# Shaping a nanobody against a pentatricopeptide repeat protein

The target is a pentatricopeptide repeat-containing protein from Phaseoleae, or possibly one domain of it: MLNAASKWFRSLFSHFQPILLVFSSISHLHTHPFYFARNHELVDYIDAFSQSCLTLHQARQLHSQLLLTAGHRLPFLAARLIALYARFGFLSDARKVFHAIPVEGLHHLLLWNSIIRANVSHGYHQHALQLYLDMRKLGFSPDGFTLPLIIRACSSLGSSDFCRIVHCHALQLGFQNHLHVVNELVGMYGKLGRMEDSRQLFDGMSVRSLVSWNIMVSGYAFNCDSLGASAIF

The starting binder is a nanobody (VHH): QVQLQESGGGLVQAGGSLRLSCAASGSFINKLDFGWYRQAPGKLRELVAAIDTDGSTSYADSVKGRFTISRDNAKNTVYLQMNSLKAEDTAVYYCNAFRRLEFGIDIYWGQGTQVTVSS

The two are predicted to dock like this:
Amino acid sequence: MLNAASKWFRSLFSHFQPILLVFSSISHLHTHPFYFARNHELVDYIDAFSQSCLTLHQARQLHSQLLLTAGHRLPFLAARLIALYARFGFLSDARKVFHAIPVEGLHHLLLWNSIIRANVSHGYHQHALQLYLDMRKLGFSPDGFTLPLIIRACSSLGSSDFCRIVHCHALQLGFQNHLHVVNELVGMYGKLGRMEDSRQLFDGMSVRSLVSWNIMVSGYAFNCDSLGASAIF
Amino acid sequence: QVQLQESGGGLVQAGGSLRLSCAASGSFINKLDFGWYRQAPGKLRELVAAIDTDGSTSYADSVKGRFTISRDNAKNTVYLQMNSLKAEDTAVYYCNAFRRLEFGIDIYWGQGTQVTVSS
């Protein structure tokens, strides 16, 4: 039933009419999360529909259907909806989705990454750092998708406390030789005016790119240290 | 502002039962979600069971059918009934509570109670 019709609707129409038919067919399963786990084709259809949403109206209709069917309790669907609301600039709606997740759903890193990314992309850097710390209090480690965002949030806020925390986490997780993460750390310390820390990181890199060198030069220039800038070459 | 105290741990033989209690004190207890977690030596802490403010429950696959989480809002207490205990259930069990905020989560942990299952 859903194969041909759902592919057609996903490819041609990202409107509410086809999704309402799908959600209507599952709305009487008493909001049981295991239904989505047992019906992979339906879950794939909902995921594809969320990716093809072009308007806020469609996003809110998807949200309403997920509430009626308990799909909002599935972390990967919730993460898609958070990203969707953030894409349209509606961070408060994204936060509501995050807050509706049951306790077991909070144990999925993709959910945390989606709400952290939403806050960073809208300039709410202190909120993003708090979410990161909350995630760490629950025992989750950041991954390579989260760290660059958190490092940028730290440098935007100028908070040396959070910068030290994030730097320590990157070392603990083995990112000390990850070119992009270390480049972000070097840039972070440069913006903080801590060129000694920036230089120590730079000198300790096993591999340096042109970006690495430009970040160092920009750091010295930003801090009005032309002698330091010329000495790096 | 929320304090959690676990009790009911101890030594039990395989196949036996224990009931863990988590007494909560402080503000807004009826608005909190609760979870029981466990951490065995050398292992990461894992969620065992959770109960939301609306009474909805969830369980780790390893304990389904053997463990039951419940809450008594009049006593501000959350329980974990553990039946048919196995050696692999040996761990420190932690009560956890959290309150959802607009910009994050307030997270509260108890001190833990040891459960040891002898074979």

The site is mostly helical. It includes the target's stretch from R95 to H107, with a short loop at I101 and P102, along with R73, W112 and a helical surface running from H127 to L138. The nanobody meets it with its three binding loops (CDR1, CDR2 and CDR3) and part of its framework. Residues are numbered sequentially along each chain, with no antibody numbering scheme.

All structures and outcomes here are computed, so treat them as plausible predictions that no experiment has checked. Each candidate carries one or more swaps and is compared with the reference, the best design so far, which at first is the starting nanobody.

## CDR3 beside the target's short loop

The first candidate combines R100P and E102V in CDR3, and it ranks far worse. In the reference, binder R100 lies against target H99 and hydrogen-bonds to the backbone of H99 and I101, while the backbone of binder E102 also bonds to H99. The candidate cannot be placed reliably on the target. Proline removes arginine's hydrogen-bond donors and constrains the loop, which may be the trouble, but the two swaps cannot be judged separately.

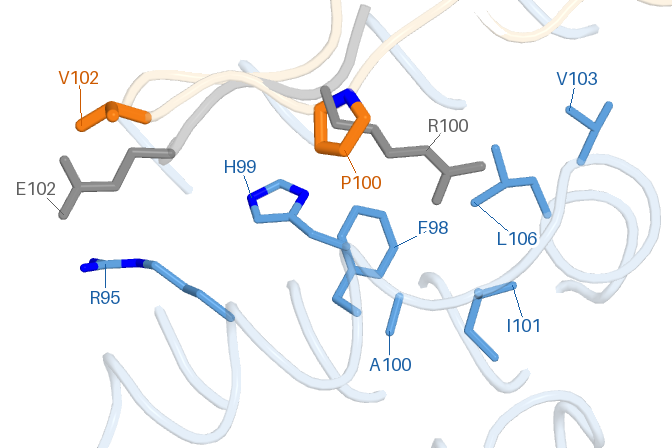
R100P and E102V laid onto the earlier design's pose near target H99 and I101, with old side chains in gray, new ones in orange and target residues in blue. The close-ups each come from a single predicted structure, whose polar contacts are dashed; the text counts only contacts that most of the models share.

## CDR1 and CDR2 against target V103 and E104

D33F, in CDR1, is predicted to bind far worse. The original aspartate rests against target V103, and with phenylalanine no dependable pose emerges. A hydrophobic ring might seem a natural partner for valine, but binder A50 and F98 already touch that residue, so there may be no room for it.

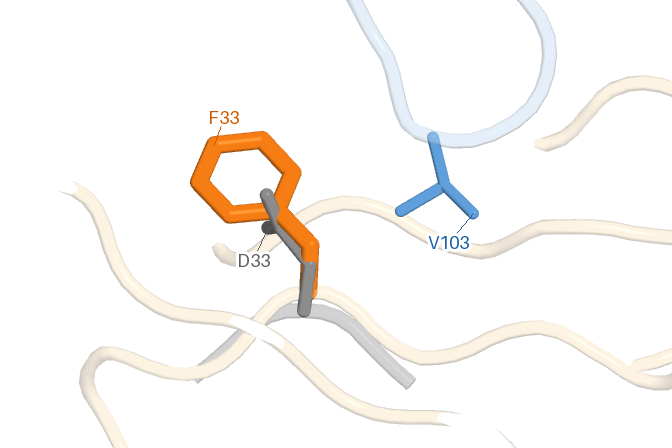
D33F beside target V103.

S58Y, in CDR2, ranks better. Serine touches target E104 and hydrogen-bonds to it, whereas tyrosine keeps the contact without the bond. Elsewhere, binder D52 loses its salt bridge to target R73, binder E102 its backbone bond to target H99, and binder I105 its contact with target W112. The ring may cover the glutamate more broadly, but the contacts do not really explain the gain. The Y58 design becomes the reference.

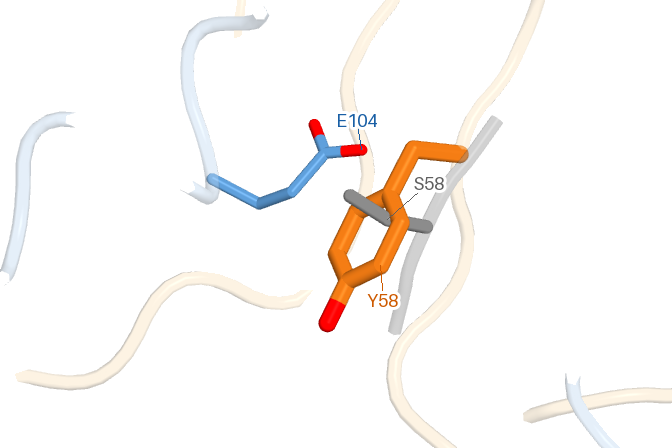
S58Y next to target E104.

## CDR3 between target H99 and D134

With R100T, the design ranks far worse. Arginine's bonds to the backbone of target H99 and I101 give way to a complex too uncertain to interpret. Threonine can form hydrogen bonds, but it is probably too short to reach the same partners.

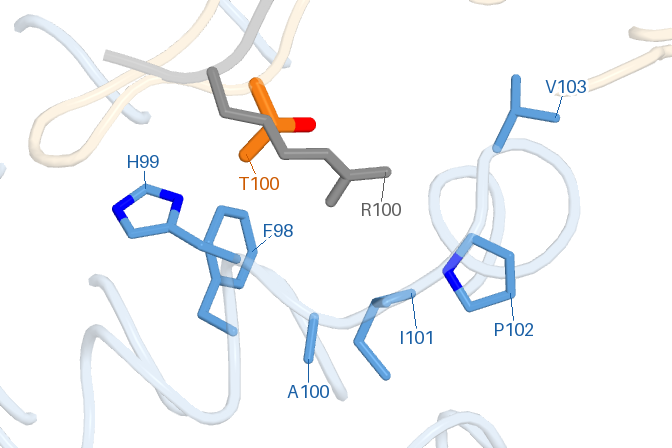
R100T with the target's F98 to V103 stretch.

Further along CDR3, I105K is predicted to bind far worse. In the reference, the isoleucine nestles against target F98 and L106, and its backbone bonds to target D134. Lysine could in principle pair with that aspartate, yet the candidate has no reliable pose. A likely reason is the cost of putting a charge among hydrophobic side chains.

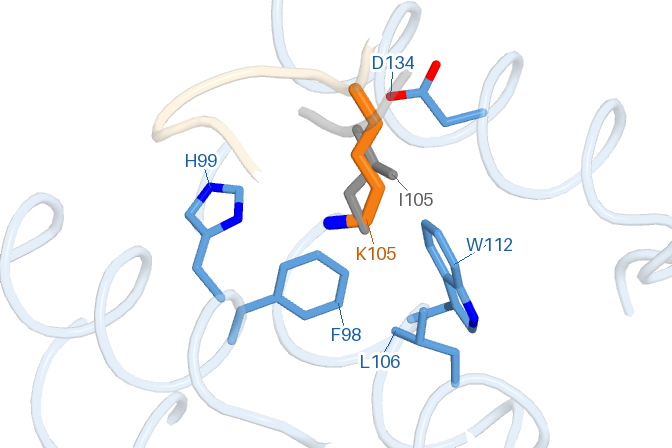
I105K among target F98, L106, W112 and D134.

The R100I candidate ranks far worse and likewise cannot be placed with confidence. Isoleucine offers a hydrophobic surface that could lie against target H99, but its side chain cannot replace arginine's hydrogen bonds to the target backbone. Nonpolar contact alone seems insufficient here.

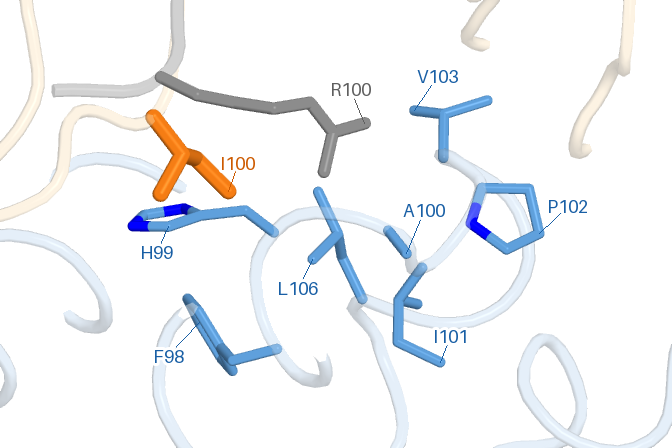
R100I near target H99, I101 and L106.

F103W leaves the ranking about the same. Tryptophan sits against target R95 and H127, just as phenylalanine does, and either ring suits the flat faces of arginine and histidine. Nearby contacts shift in both directions: binder E102 regains its bond to target H99, binder R100 stops leaning on H99, and binder I105 trades target F98 for W112 and D134. The larger ring brings no clear benefit, and the reference keeps F103.

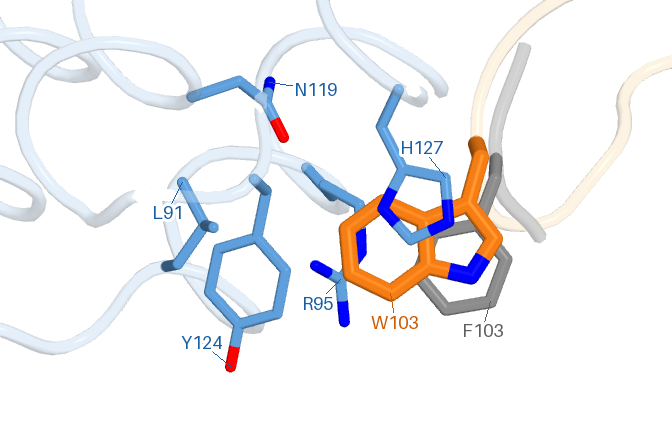
F103W with target R95, Y124 and H127.

Next door, G104N is predicted to bind better. Glycine only grazes target H99, L131 and D134, while asparagine reaches target Q130. The backbone bond from binder E102 to target H99 also returns. A small polar side chain plausibly suits this spot beside a glutamine, and N104 joins Y58 in the reference.

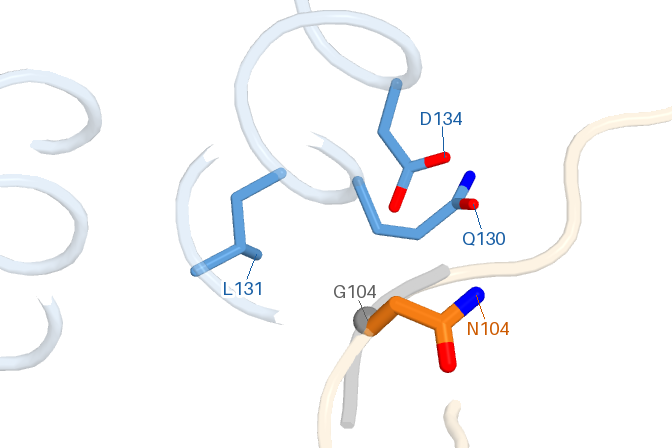
G104N facing target Q130, L131 and D134.

R100G ranks far worse than this new reference. Glycine removes the whole side chain that reached target H99 and I101, and no trustworthy pose remains. Extra loop flexibility may contribute, but the explanation shared with threonine and isoleucine is the loss of arginine's long reach to the target backbone.

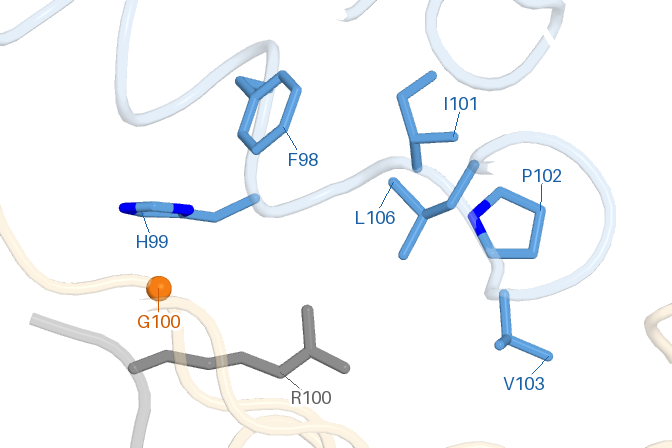
R100G beside target F98, H99 and I101.

A candidate combining R100K, F103W, N104I and I105P is predicted to bind far worse. In the reference, these positions engage the target at H99 and I101, at R95 and H127, at Q130, and at F98, L106 and D134, respectively. The new contacts are too uncertain to read. Lysine keeps arginine's charge without its fan of hydrogen-bond donors, and proline lacks the backbone NH that probably bonds to target D134. Both are suspects, especially since F103W alone is neutral, but neither is tested by itself.

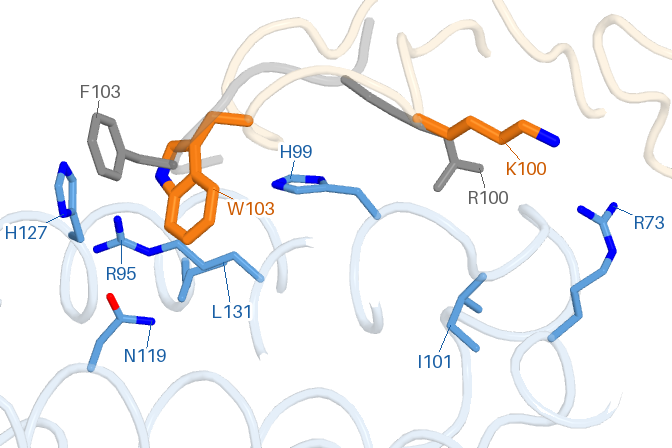
The F103W and R100K swaps with target R95, H99, I101 and H127.

## CDR3 facing target W112 and H127

Together, N104G and I105L rank better. The restored glycine gives up target Q130 and again only brushes its neighbours, and binder E102 loses its bond to target H99. Leucine keeps the backbone bond to target D134, but rests against target W112 where isoleucine touched F98 and L106.

This candidate differs from the earlier S58Y reference only by I105L, and it outranks the design that replaced that one, which points to leucine as the useful change. Leucine branches further from the backbone than isoleucine and may fit this hydrophobic patch more comfortably. The reference now carries Y58 and L105, with glycine back at 104.

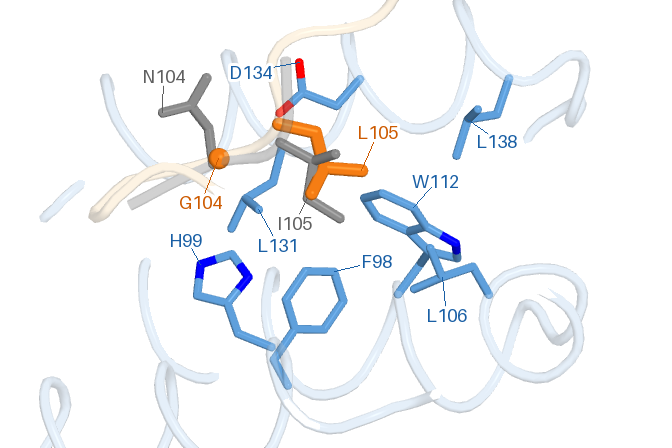
I105L and N104G amid target F98, L106, W112 and D134.

F103Y makes no appreciable difference to the ranking. Tyrosine lies against target R95 and H127 as phenylalanine does, and its hydroxyl gains no hydrogen bond to the target. The ring appears to be what counts, and the reference is unchanged.

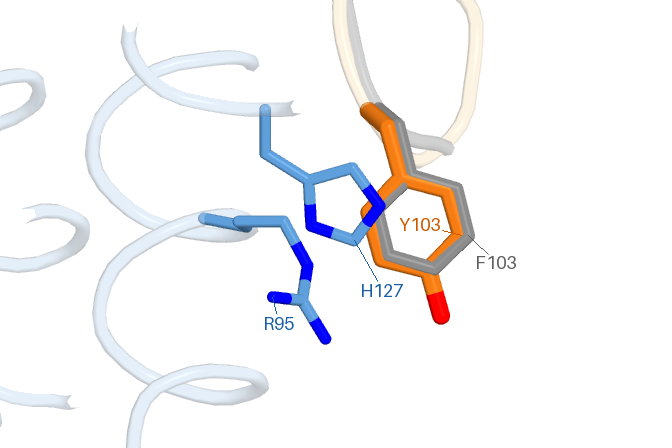
F103Y alongside target R95 and H127.

Predicted binding is far worse with L105N. Asparagine keeps the backbone bond to target D134, touches that residue and adds a side-chain hydrogen bond to it, but leucine's contact with target W112 is gone. Although binder F98 picks up target L138, binder D33 and A50 come away from target V103, and framework Y37 loses its bond to target H107. The added polar bond apparently cannot make up for the lost hydrophobic contact, a reading that also fits the lysine result.

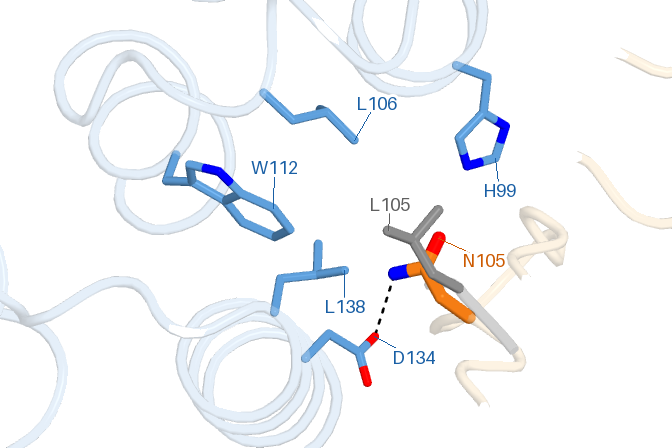
L105N near target W112, D134 and L138.

The F103Q swap ranks far worse. Glutamine touches target H127 and hydrogen-bonds to it, but it lacks the ring's contact with target R95. The bond from binder Y37 to target H107 disappears too. This suggests that spanning target R95 and H127 with a flat surface is worth more than bonding to one of them.

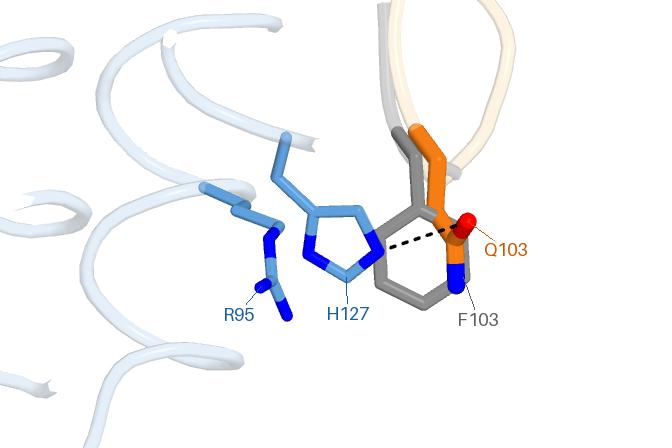
F103Q with target R95 and H127.

Pairing F103G with G104A gives a candidate predicted to bind far worse. Without its ring, binder position 103 leaves target R95 and H127 and only skims H99 and Q130. Alanine at 104 makes little contact, much like the glycine it replaces. In the framework, Y37 loses its bond to target H107, and L47 parts from target E104. The missing ring is the likelier cause given the glutamine result, though the alanine may contribute.

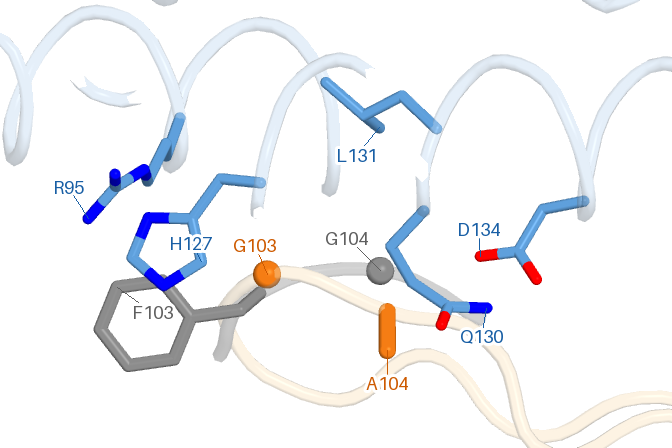
F103G and G104A near target R95, H127, Q130 and D134.

## CDR2 and CDR3, from target E104 to L138

The next candidate combines Y58S in CDR2 with F98I, R99L and F103Y in CDR3, and it ranks better. Serine at 58 still touches target E104. At binder position 98, isoleucine keeps the contact with target V103 and exchanges target L106 for L138, so its partners remain hydrophobic. Neither arginine nor leucine at 99 makes a lasting contact with the target. Binder Y103 holds the ring's place against target R95 and H127, and binder D52 gains a contact with target P102.

No single swap can take the credit. F103Y is neutral alone, and Y58S undoes an earlier improvement, so positions 98 and 99 may matter, or the swaps may depend on one another. All four pass into the reference.

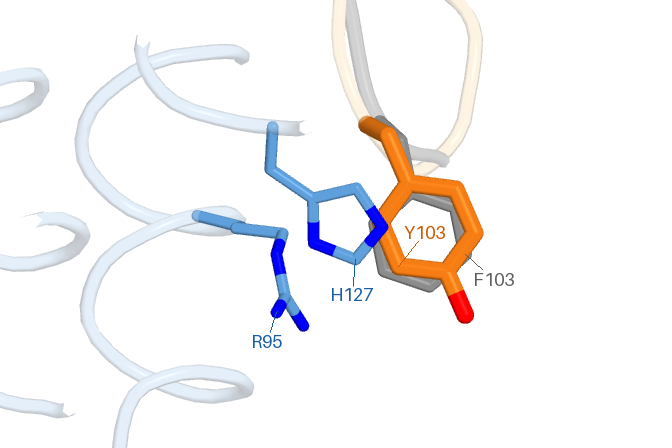
The F103Y swap beside target R95 and H127.

L105I ranks worse, so leucine stays. Both side chains touch target W112 and D134, and both residues keep the backbone bond to D134, so the contacts do not explain the difference. The result agrees with the earlier preference for leucine and suggests that side-chain shape matters even between isomers.

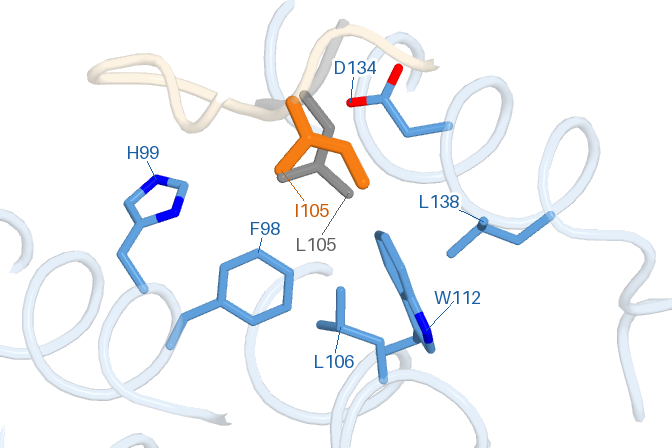
L105I surrounded by target L106, W112, D134 and L138.

## The whole interface

The best design overall differs from the start by F98I, R99L, F103Y and I105L. It is predicted to bind far better than the starting nanobody, and its interface is modelled with confidence.

Its sequence is: QVQLQESGGGLVQAGGSLRLSCAASGSFINKLDFGWYRQAPGKLRELVAAIDTDGSTSYADSVKGRFTISRDNAKNTVYLQMNSLKAEDTAVYYCNAILRLEYGLDIYWGQGTQVTVSS

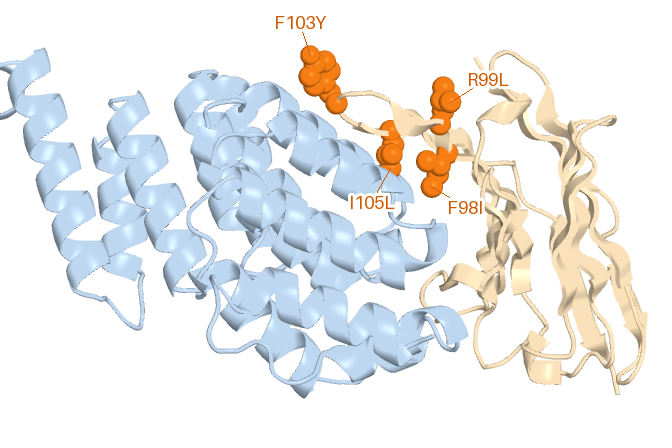
The whole final complex, with the target in pale blue, the binder in pale orange and the side chains that differ from the start as orange spheres.

The predictions favor a binder built around three CDR3 positions. Position 100 calls for arginine, which reaches the backbone of target H99 and I101. Position 103 needs an aromatic ring across target R95 and H127, with phenylalanine, tyrosine and tryptophan ranking about equally. Position 105 prefers a hydrophobic side chain near target W112, leucine ahead of isoleucine, with its backbone bonded to target D134.

Other contacts support these in the modelled complex, though most are never varied. Binder I98 and I107 meet target L138, and binder D33 and A50 flank target V103. In CDR2, D54 forms a salt bridge with target R73, and S56 hydrogen-bonds to it. The framework contributes Y37 and L47 against target H107, and W109 bonded to the backbone of target K137. Binder positions 58 and 104 allow some choice, with serine or tyrosine at the first and glycine or asparagine at the second all appearing in improved designs.

The predictions argue against a bulky ring at binder position 33, replacing the arginine at 100, removing the ring at 103, and putting a charged or polar side chain at 105. At 103 and 105, they favor a well-fitted ring or hydrophobic side chain even over a replacement that gains a hydrogen bond.